Designing a minibinder against dTDP-4-dehydrorhamnose 3,5-epimerase

Our target was bacterial dTDP-4-dehydrorhamnose 3,5-epimerase: MRLVQQAIEGLYLVETEAFSDERGKFYRGFCKREFDKHGVDFEVCQTNVSVNPTCYTLRGFHYQRPPSAEKKIITVVSGRIFHAVIDMRRESETFLQKATFDLSAEVEHGVLVPEGLASAFLTTAADTVVIYHMDGFYDPKRNEGLRYNDLIVTVEWPCQPVLVSERDLNFEDFESSHLGGAEWFQR

We started from this binder: MDEKELKQLILNDYKISRNALKRIKRLKDDKIEKAKENGNEELTKKLEEKFSSEKWIEFVEGMEKFLDEELKELEKELYKIEKKEKKKKR

Folding the sequences together gives this model.
């Protein structure tokens, strides 16, 4: 397992080493020792599973504000996703910059998303299964979102999503949210 | 924490917030420029309408006003610290 630093601080591509035989494949989805070698303190508190039968299902963007901010490791165990992150850390050198990843079960790579990045994915295959390892707990008071098609703060999606939840469709525009007012400059 | 360390923390937080606002303003120009370069007239029109809207203007002006008020409060705190240091030197 290898962590490859990306341009946004704390964002890593997680490269796995799969052993394959006629039964299938085996790889390490998380390794505490490997994360410690890179100075990444990650303790898995929850593992969540996202099951997406329909191709072009979109989830996100989601993140949590301090003190409930969390890191997550996103891995595709079946199918494919286009994964996107946006740096929402106002103190970051890369504030509002984006990164995108094409992830599939065939390559066995994951993404380590640091605290303060908004995360979304679009499935690009049917029957896509995504596993999240989280180092924090869900806190509805601190859960934030950004609509996938916001005119200002978004990414170039490879196609229009077919399925998006009511919640994810109804996030406020970036400029109208509490993310842009006086509250956004306070911690 | 002494007053000097607190002063430095407040100055750094203000600078971070001011830089964040600057990046938001540049995002507006970058988005319009890219839409025009790509020849996307529909997106260009939508962006121009959004960036001239009352909501966008209130958003940017609200942040400017907040940071201007923060600077005024910071200046008052710095003045108080400077007076205390002058008293100690005497």
């Amino acid at each position: 397992m290898r962590l490859v630093q990306q341009a946004i601080e704390g964002l890593y591509l997680v490269e796995t080493e799969a052993f394959s035989d006629e039964r299938g494949k085996f790889y390490r989805g998380f390794c505490k020792r490997e994360f410690d070698k890179h100075g990444v303190d990650f303790e898995v508190c929850q593992t969540n599973v996202s099951v997406n039968p329909t191709c072009y299902t979109l989830r996100g963007f989601h993140y949590q504000r301090p003190p409930s901010a969390e890191k997550k490791i996103i891995t595709v165990v079946s199918g494919r996703i286009f994964h996107a992150v946006i740096d929402m850390r106002r103190e970051s050198e890369t504030f509002l910059q984006k990164a995108t990843f094409d992830l599939s079960a065939e390559v066995e790579h994951g993404v380590l998303v640091p605290e303060g990045l908004a995360s979304a994915f679009l499935t690009t295959a049917a029957d896509t299964v995504v596993i999240y390892h989280m180092d924090g707990f869900y806190d509805p008071k601190r859960n934030e979102g950004l609509r996938y098609n916001d005119l200002i703060v978004t990414v170039e999606w490879p196609c229009q999503p077919v399925l998006v939840s009511e919640r994810d469709l109804n996030f406020e525009d970036f400029e109208s949210s509490h993310l842009g007012g006086a509250e956004w400059f306070q911690r | 924490m002494d007053e000097k360390e607190l002063k430095q923390l407040i100055l750094n937080d203000y600078k971070i917030s001011r830089n964040a606002l600057k990046r938001i303003k540049r995002l507006k120009d970058d988005k319009i420029e890219k839409a025009k370069e790509n020849g996307n007239e529909e997106l260009t029109k939508k962006l121009e309408e959004k960036f001239s809207s009352e909501k966008w203007i209130e958003f940017v002006e609200g942040m400017e006003k907040f940071l201007d008020e923060e600077l005024k409060e910071l200046e008052k705190e710095l003045y108080k610290i400077e007076k205390k240091e002058k008293k100690k030197k005497r």

Every structure here was computer-generated, and every effect on binding was predicted from those models rather than measured.

We began with S17Y and R23E in the binder's first helix, and got a predicted loss. S17 had hydrogen-bonded to the target's R90, which tyrosine only grazed. R23 had formed a salt bridge with the target's E93, and glutamate, now carrying the same charge as that partner, gave it up. The starting sequence remained the working design.

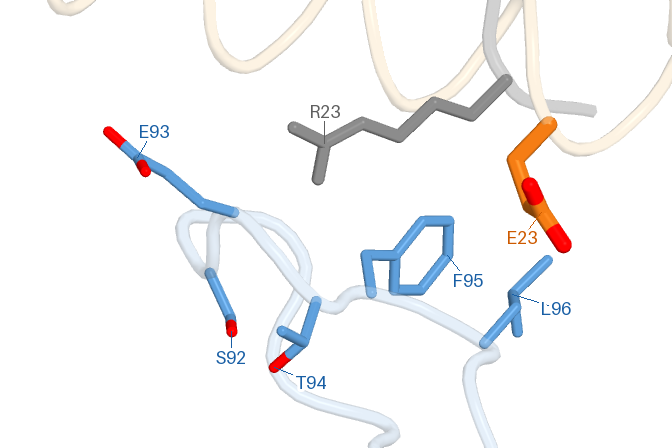
R23E near target residues S92 to L96, with the old side chain gray, the new one orange and the target's residues blue. Only one of the repeated predictions is pictured each time, with dashes for its possible hydrogen bonds; only those that persist from model to model count as bonds in the text.

Next came I16L and S17D, for a predicted gain. L16 lay against the target's R90 and E91, just as isoleucine had. D17, though, turned a hydrogen bond into a salt bridge with R90. Pairing an acid with that arginine was the likelier explanation, although the mutations came together. Both entered the working design.

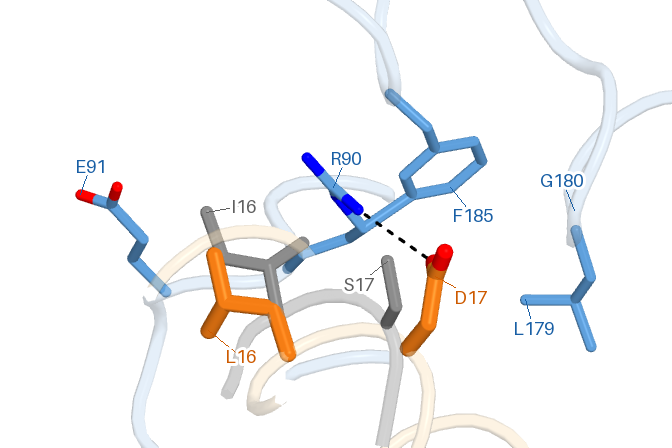
I16L and S17D near target R90 and E91, with the old binder overlaid on the new pose.

A20T, R23N and M63E together brought a predicted gain. Alanine had met only the target's F95, whereas the larger threonine also reached F174 and L179, plausibly filling that hydrophobic patch better. N23 moved from the target's F95 to L96, and E63, in the third helix, had no lasting contact where methionine had touched G180. We carried all three forward.

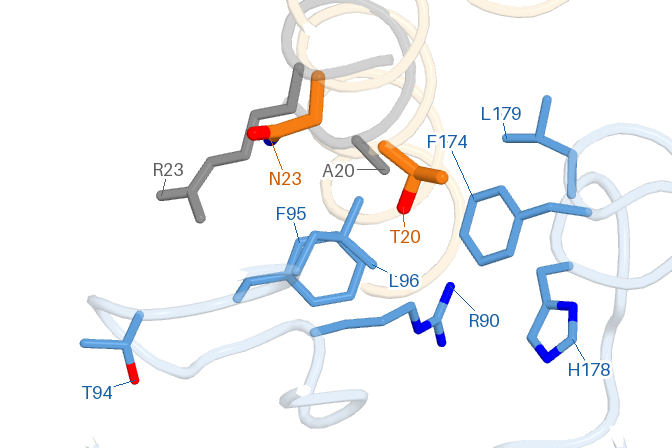
A20T and R23N among target F95, L96, F174 and L179.

With D13N and T20A, the predicted loss was large. The neutral N13 kept a hydrogen bond to the target's R90 but could not keep the salt bridge, and A20 fell back to touching F95 alone. Both charge pairing and hydrophobic contact had shrunk, so either could have been responsible.

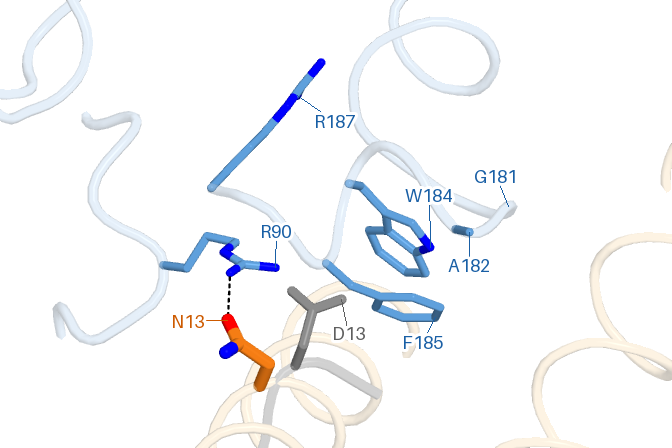
D13N beside target R90, W184 and F185.

D13L with F59R produced a large predicted loss. L13 gave up the R90 salt bridge and leaned on the target's W184. In the third helix, F59 had rested against the target's E175 and L179. Arginine made hydrogen bonds to the backbone there, but these apparently did not make up for the lost charge pair and aromatic surface.

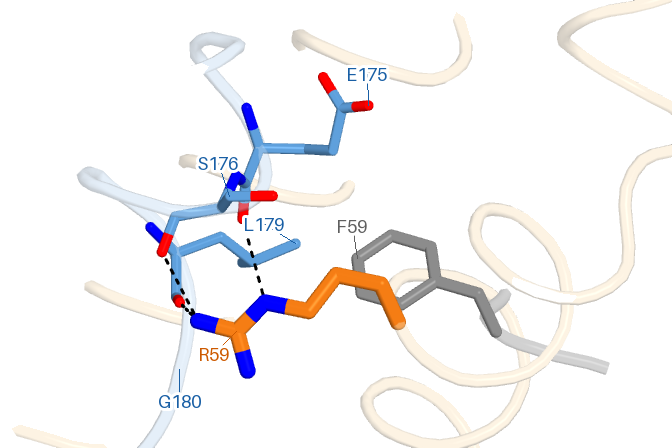
F59R beside target E175, S176 and L179.

Pairing D13N with K31I gave a predicted loss. Again the R90 salt bridge became a hydrogen bond. K31, farther along the first helix, had donated a hydrogen bond to the backbone of the target's D150. An isoleucine side chain cannot do that, and it settled against T154. The binder's K34 also lost its salt bridge to the target's E156.

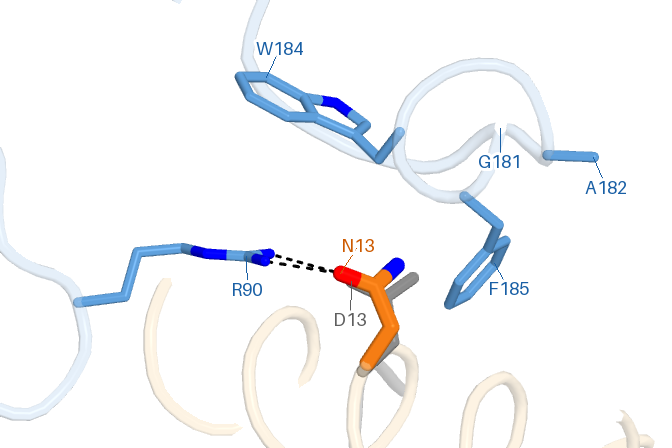
D13N near target R90, A182 and W184.

For D17S and L27V, the models predicted a large loss. Serine surrendered the target's R90 and L179 and only brushed E91. L27 had spanned the target's L96 and I152, while the shorter valine reached just L96. The binder shifted position, and its D13 lost R90 too, suggesting that these contacts depended on one another.

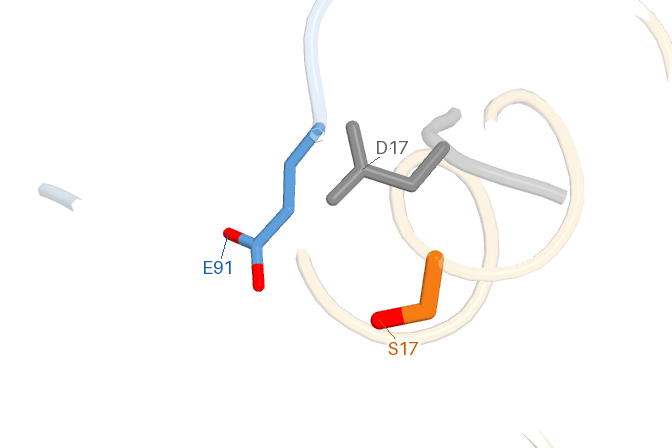
D17S near target E91, with the old binder overlaid on the new pose.

L27F and K50Y led to a large predicted loss. The binder could not be placed reliably, so there were no new contacts to read. Phenylalanine may have been too bulky between the target's L96 and I152, and tyrosine lacked the charge that had tied K50, in the second helix, to the target's D173 and E175.

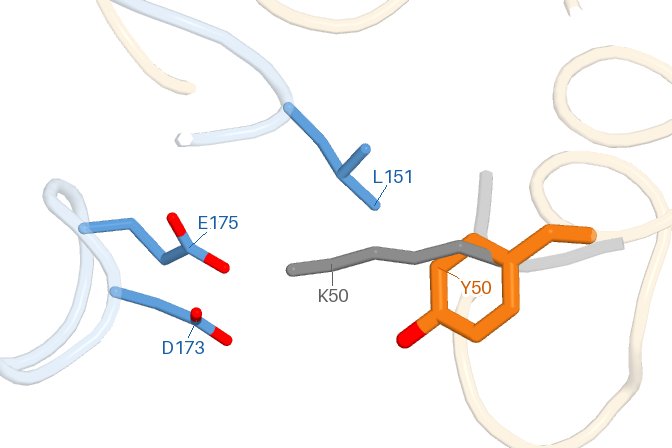
K50Y near target L151, D173 and E175, with the variant overlaid on the earlier design's pose.

Then we tried D17E and K46L, and saw a large predicted loss. Glutamate kept the negative charge, yet it lay against the target's G180 and no longer paired with R90, which suggested that length mattered too. In the second helix, L46 scarcely reached the target's L151, where lysine had made steady contact.

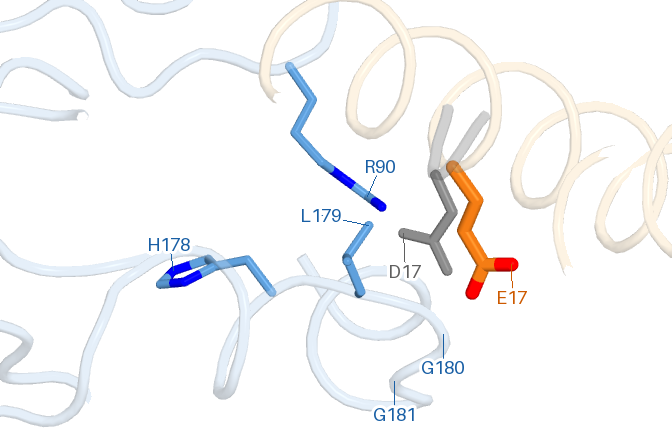
D17E near target R90, L179 and G180.

A large predicted loss followed L9G, N19L and I24L. Position 9 had no stable target contact before or after, and position 19 lost only a faint one. L24 kept the target's I152, F174 and E175 but let go of L179. These modest changes did not fully explain the result, though glycine may also have destabilized the first helix.

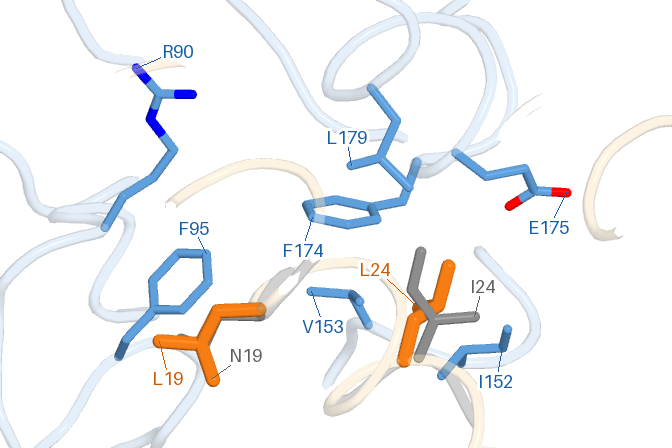
I24L and N19L near target R90, F95, I152, F174 and L179.

L21M and K46M left predicted binding about the same. M21 touched the target's L179 and M46 its L151, as their predecessors had. At position 46, a long, flexible chain seemed to serve with or without a charge. We kept the working design as it was.

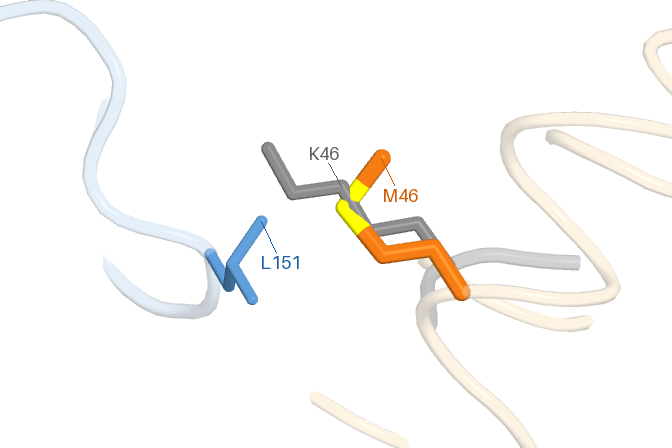
K46M beside target L151.

The combination of I24M, K31F and L47K came out as a large predicted loss. M24 retained isoleucine's partners. F31 traded the hydrogen bond to the target's D150 backbone for contact with I152. K47 replaced leucine's hydrophobic contact with the target's L151 by hydrogen bonds to that residue's backbone and to T154. Putting a charge by this nonpolar patch may have been costly, as may the renewed loss of the binder's K34 salt bridge.

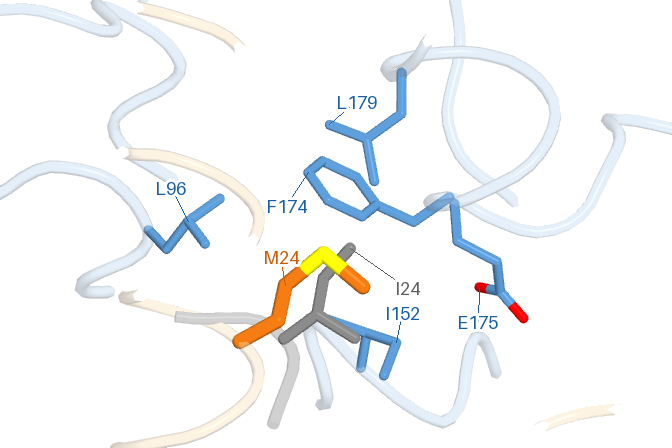
I24M among target I152, F174, E175 and L179.

K31N and L43Y yielded a predicted gain. N31 hydrogen-bonded to the backbone of the target's L151 and I152, in place of lysine's bond to D150. In the second helix, L43 had made no lasting contact, but tyrosine reached L151, and the binder's F51 joined it there. The pair seemed to suit a loop offering both backbone groups and hydrophobic side chains, and both joined the working design.

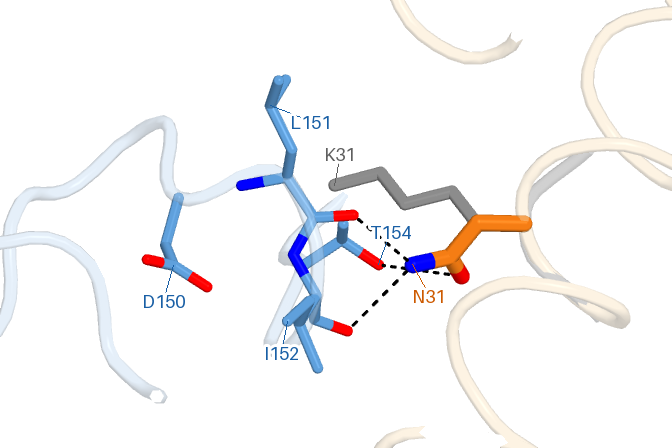
K31N beside target D150, L151 and I152.

When we introduced D13I and L27W, the result was a large predicted loss. The models offered no trustworthy placement for the binder. We could only infer that isoleucine removed the charge pairing with the target's R90, and that tryptophan may have crowded the space leucine had occupied by L96 and I152.

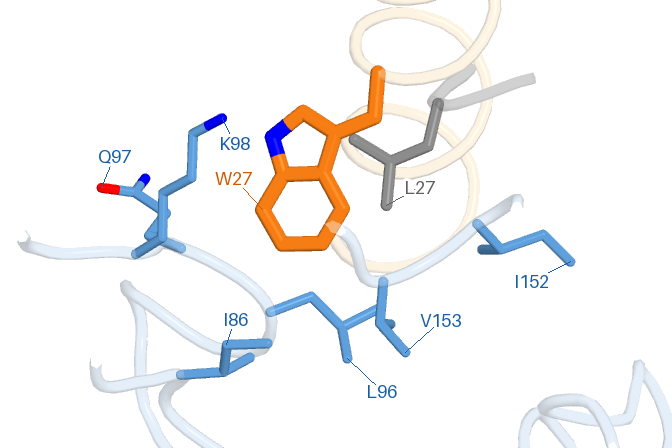
L27W near target L96 and I152.

Y43L and F51L registered a large predicted loss. Both aromatic rings had lain against the target's L151, and neither leucine did: L43 met E156, and L51 kept only I152. Uncovering L151 was a plausible cause, though the binder's L27 also slipped off I152.

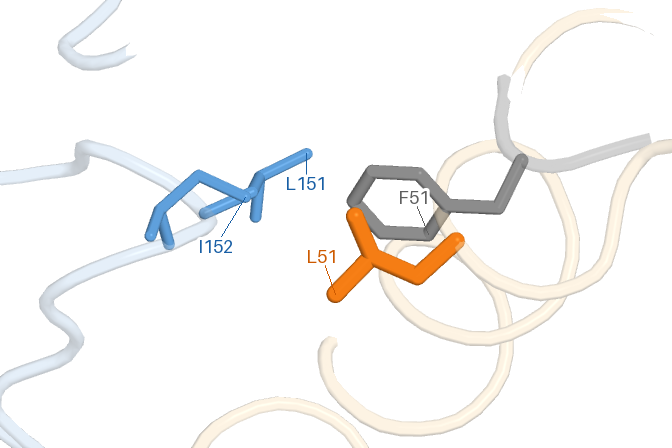
F51L beside target L151 and I152.

With L27V and F51W, we saw a large predicted loss. Valine again fell short of the target's I152, and tryptophan, despite its size, kept I152 but lost L151. The binder shifted, breaking the salt bridge between its D13 and the target's R90. At position 51, a bigger ring seemed no substitute for the right shape.

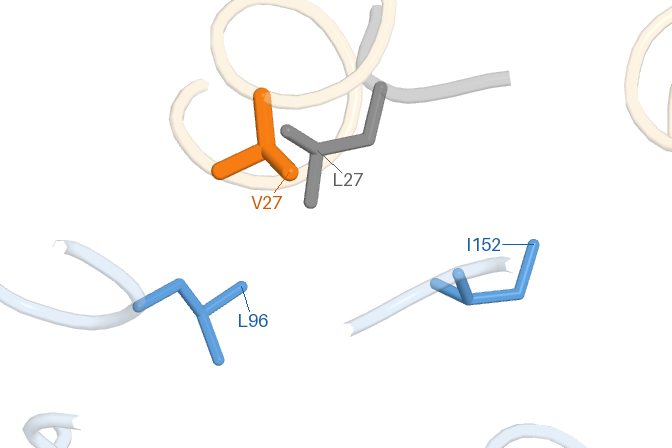
L27V beside target L96 and I152.

The best design overall was therefore the one that added K31N and L43Y to I16L, S17D, A20T, R23N and M63E. It showed a large predicted gain over the start, with a confidently modelled interface.

Its sequence was: MDEKELKQLILNDYKLDRNTLKNIKRLKDDNIEKAKENGNEEYTKKLEEKFSSEKWIEFVEGEEKFLDEELKELEKELYKIEKKEKKKKR

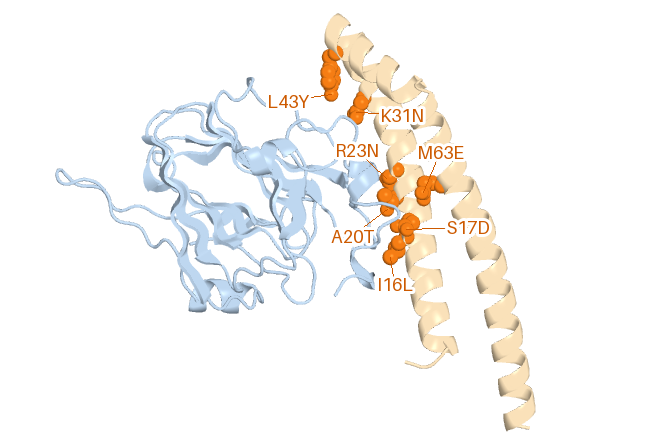
The final complex, with the target pale blue, the binder pale orange and the side chains that differ from the start as orange spheres.

So what did this target want? Every design changed several positions, so the lessons for individual residues remained inferences. At the target's R90, the predictions favored short acids at binder positions 13 and 17, with L16 alongside. Across the target's F95, L96, I152, F174 and L179, they favored modest side chains that fitted closely: T20, N23, I24 and L27. Around the target's L151 and I152, they favored N31 to bond with the backbone, Y43, L47 and F51 to cover the hydrophobic surface, and a long chain at 46. The binder's K34 and K50 supplied positive charge for the target's E156, D173 and E175, while its W56 and F59 laid aromatic rings against I152, E175 and L179.

The predictions went against designs that neutralized binder position 13, lengthened or removed the acid at 17, or swapped L27 for something smaller or bulkier. They also disfavored designs with a nonpolar residue at 31, a positive charge at 47 or 59, or replacements at 50 and 51 that gave up the lysine's charge or the phenylalanine's fit.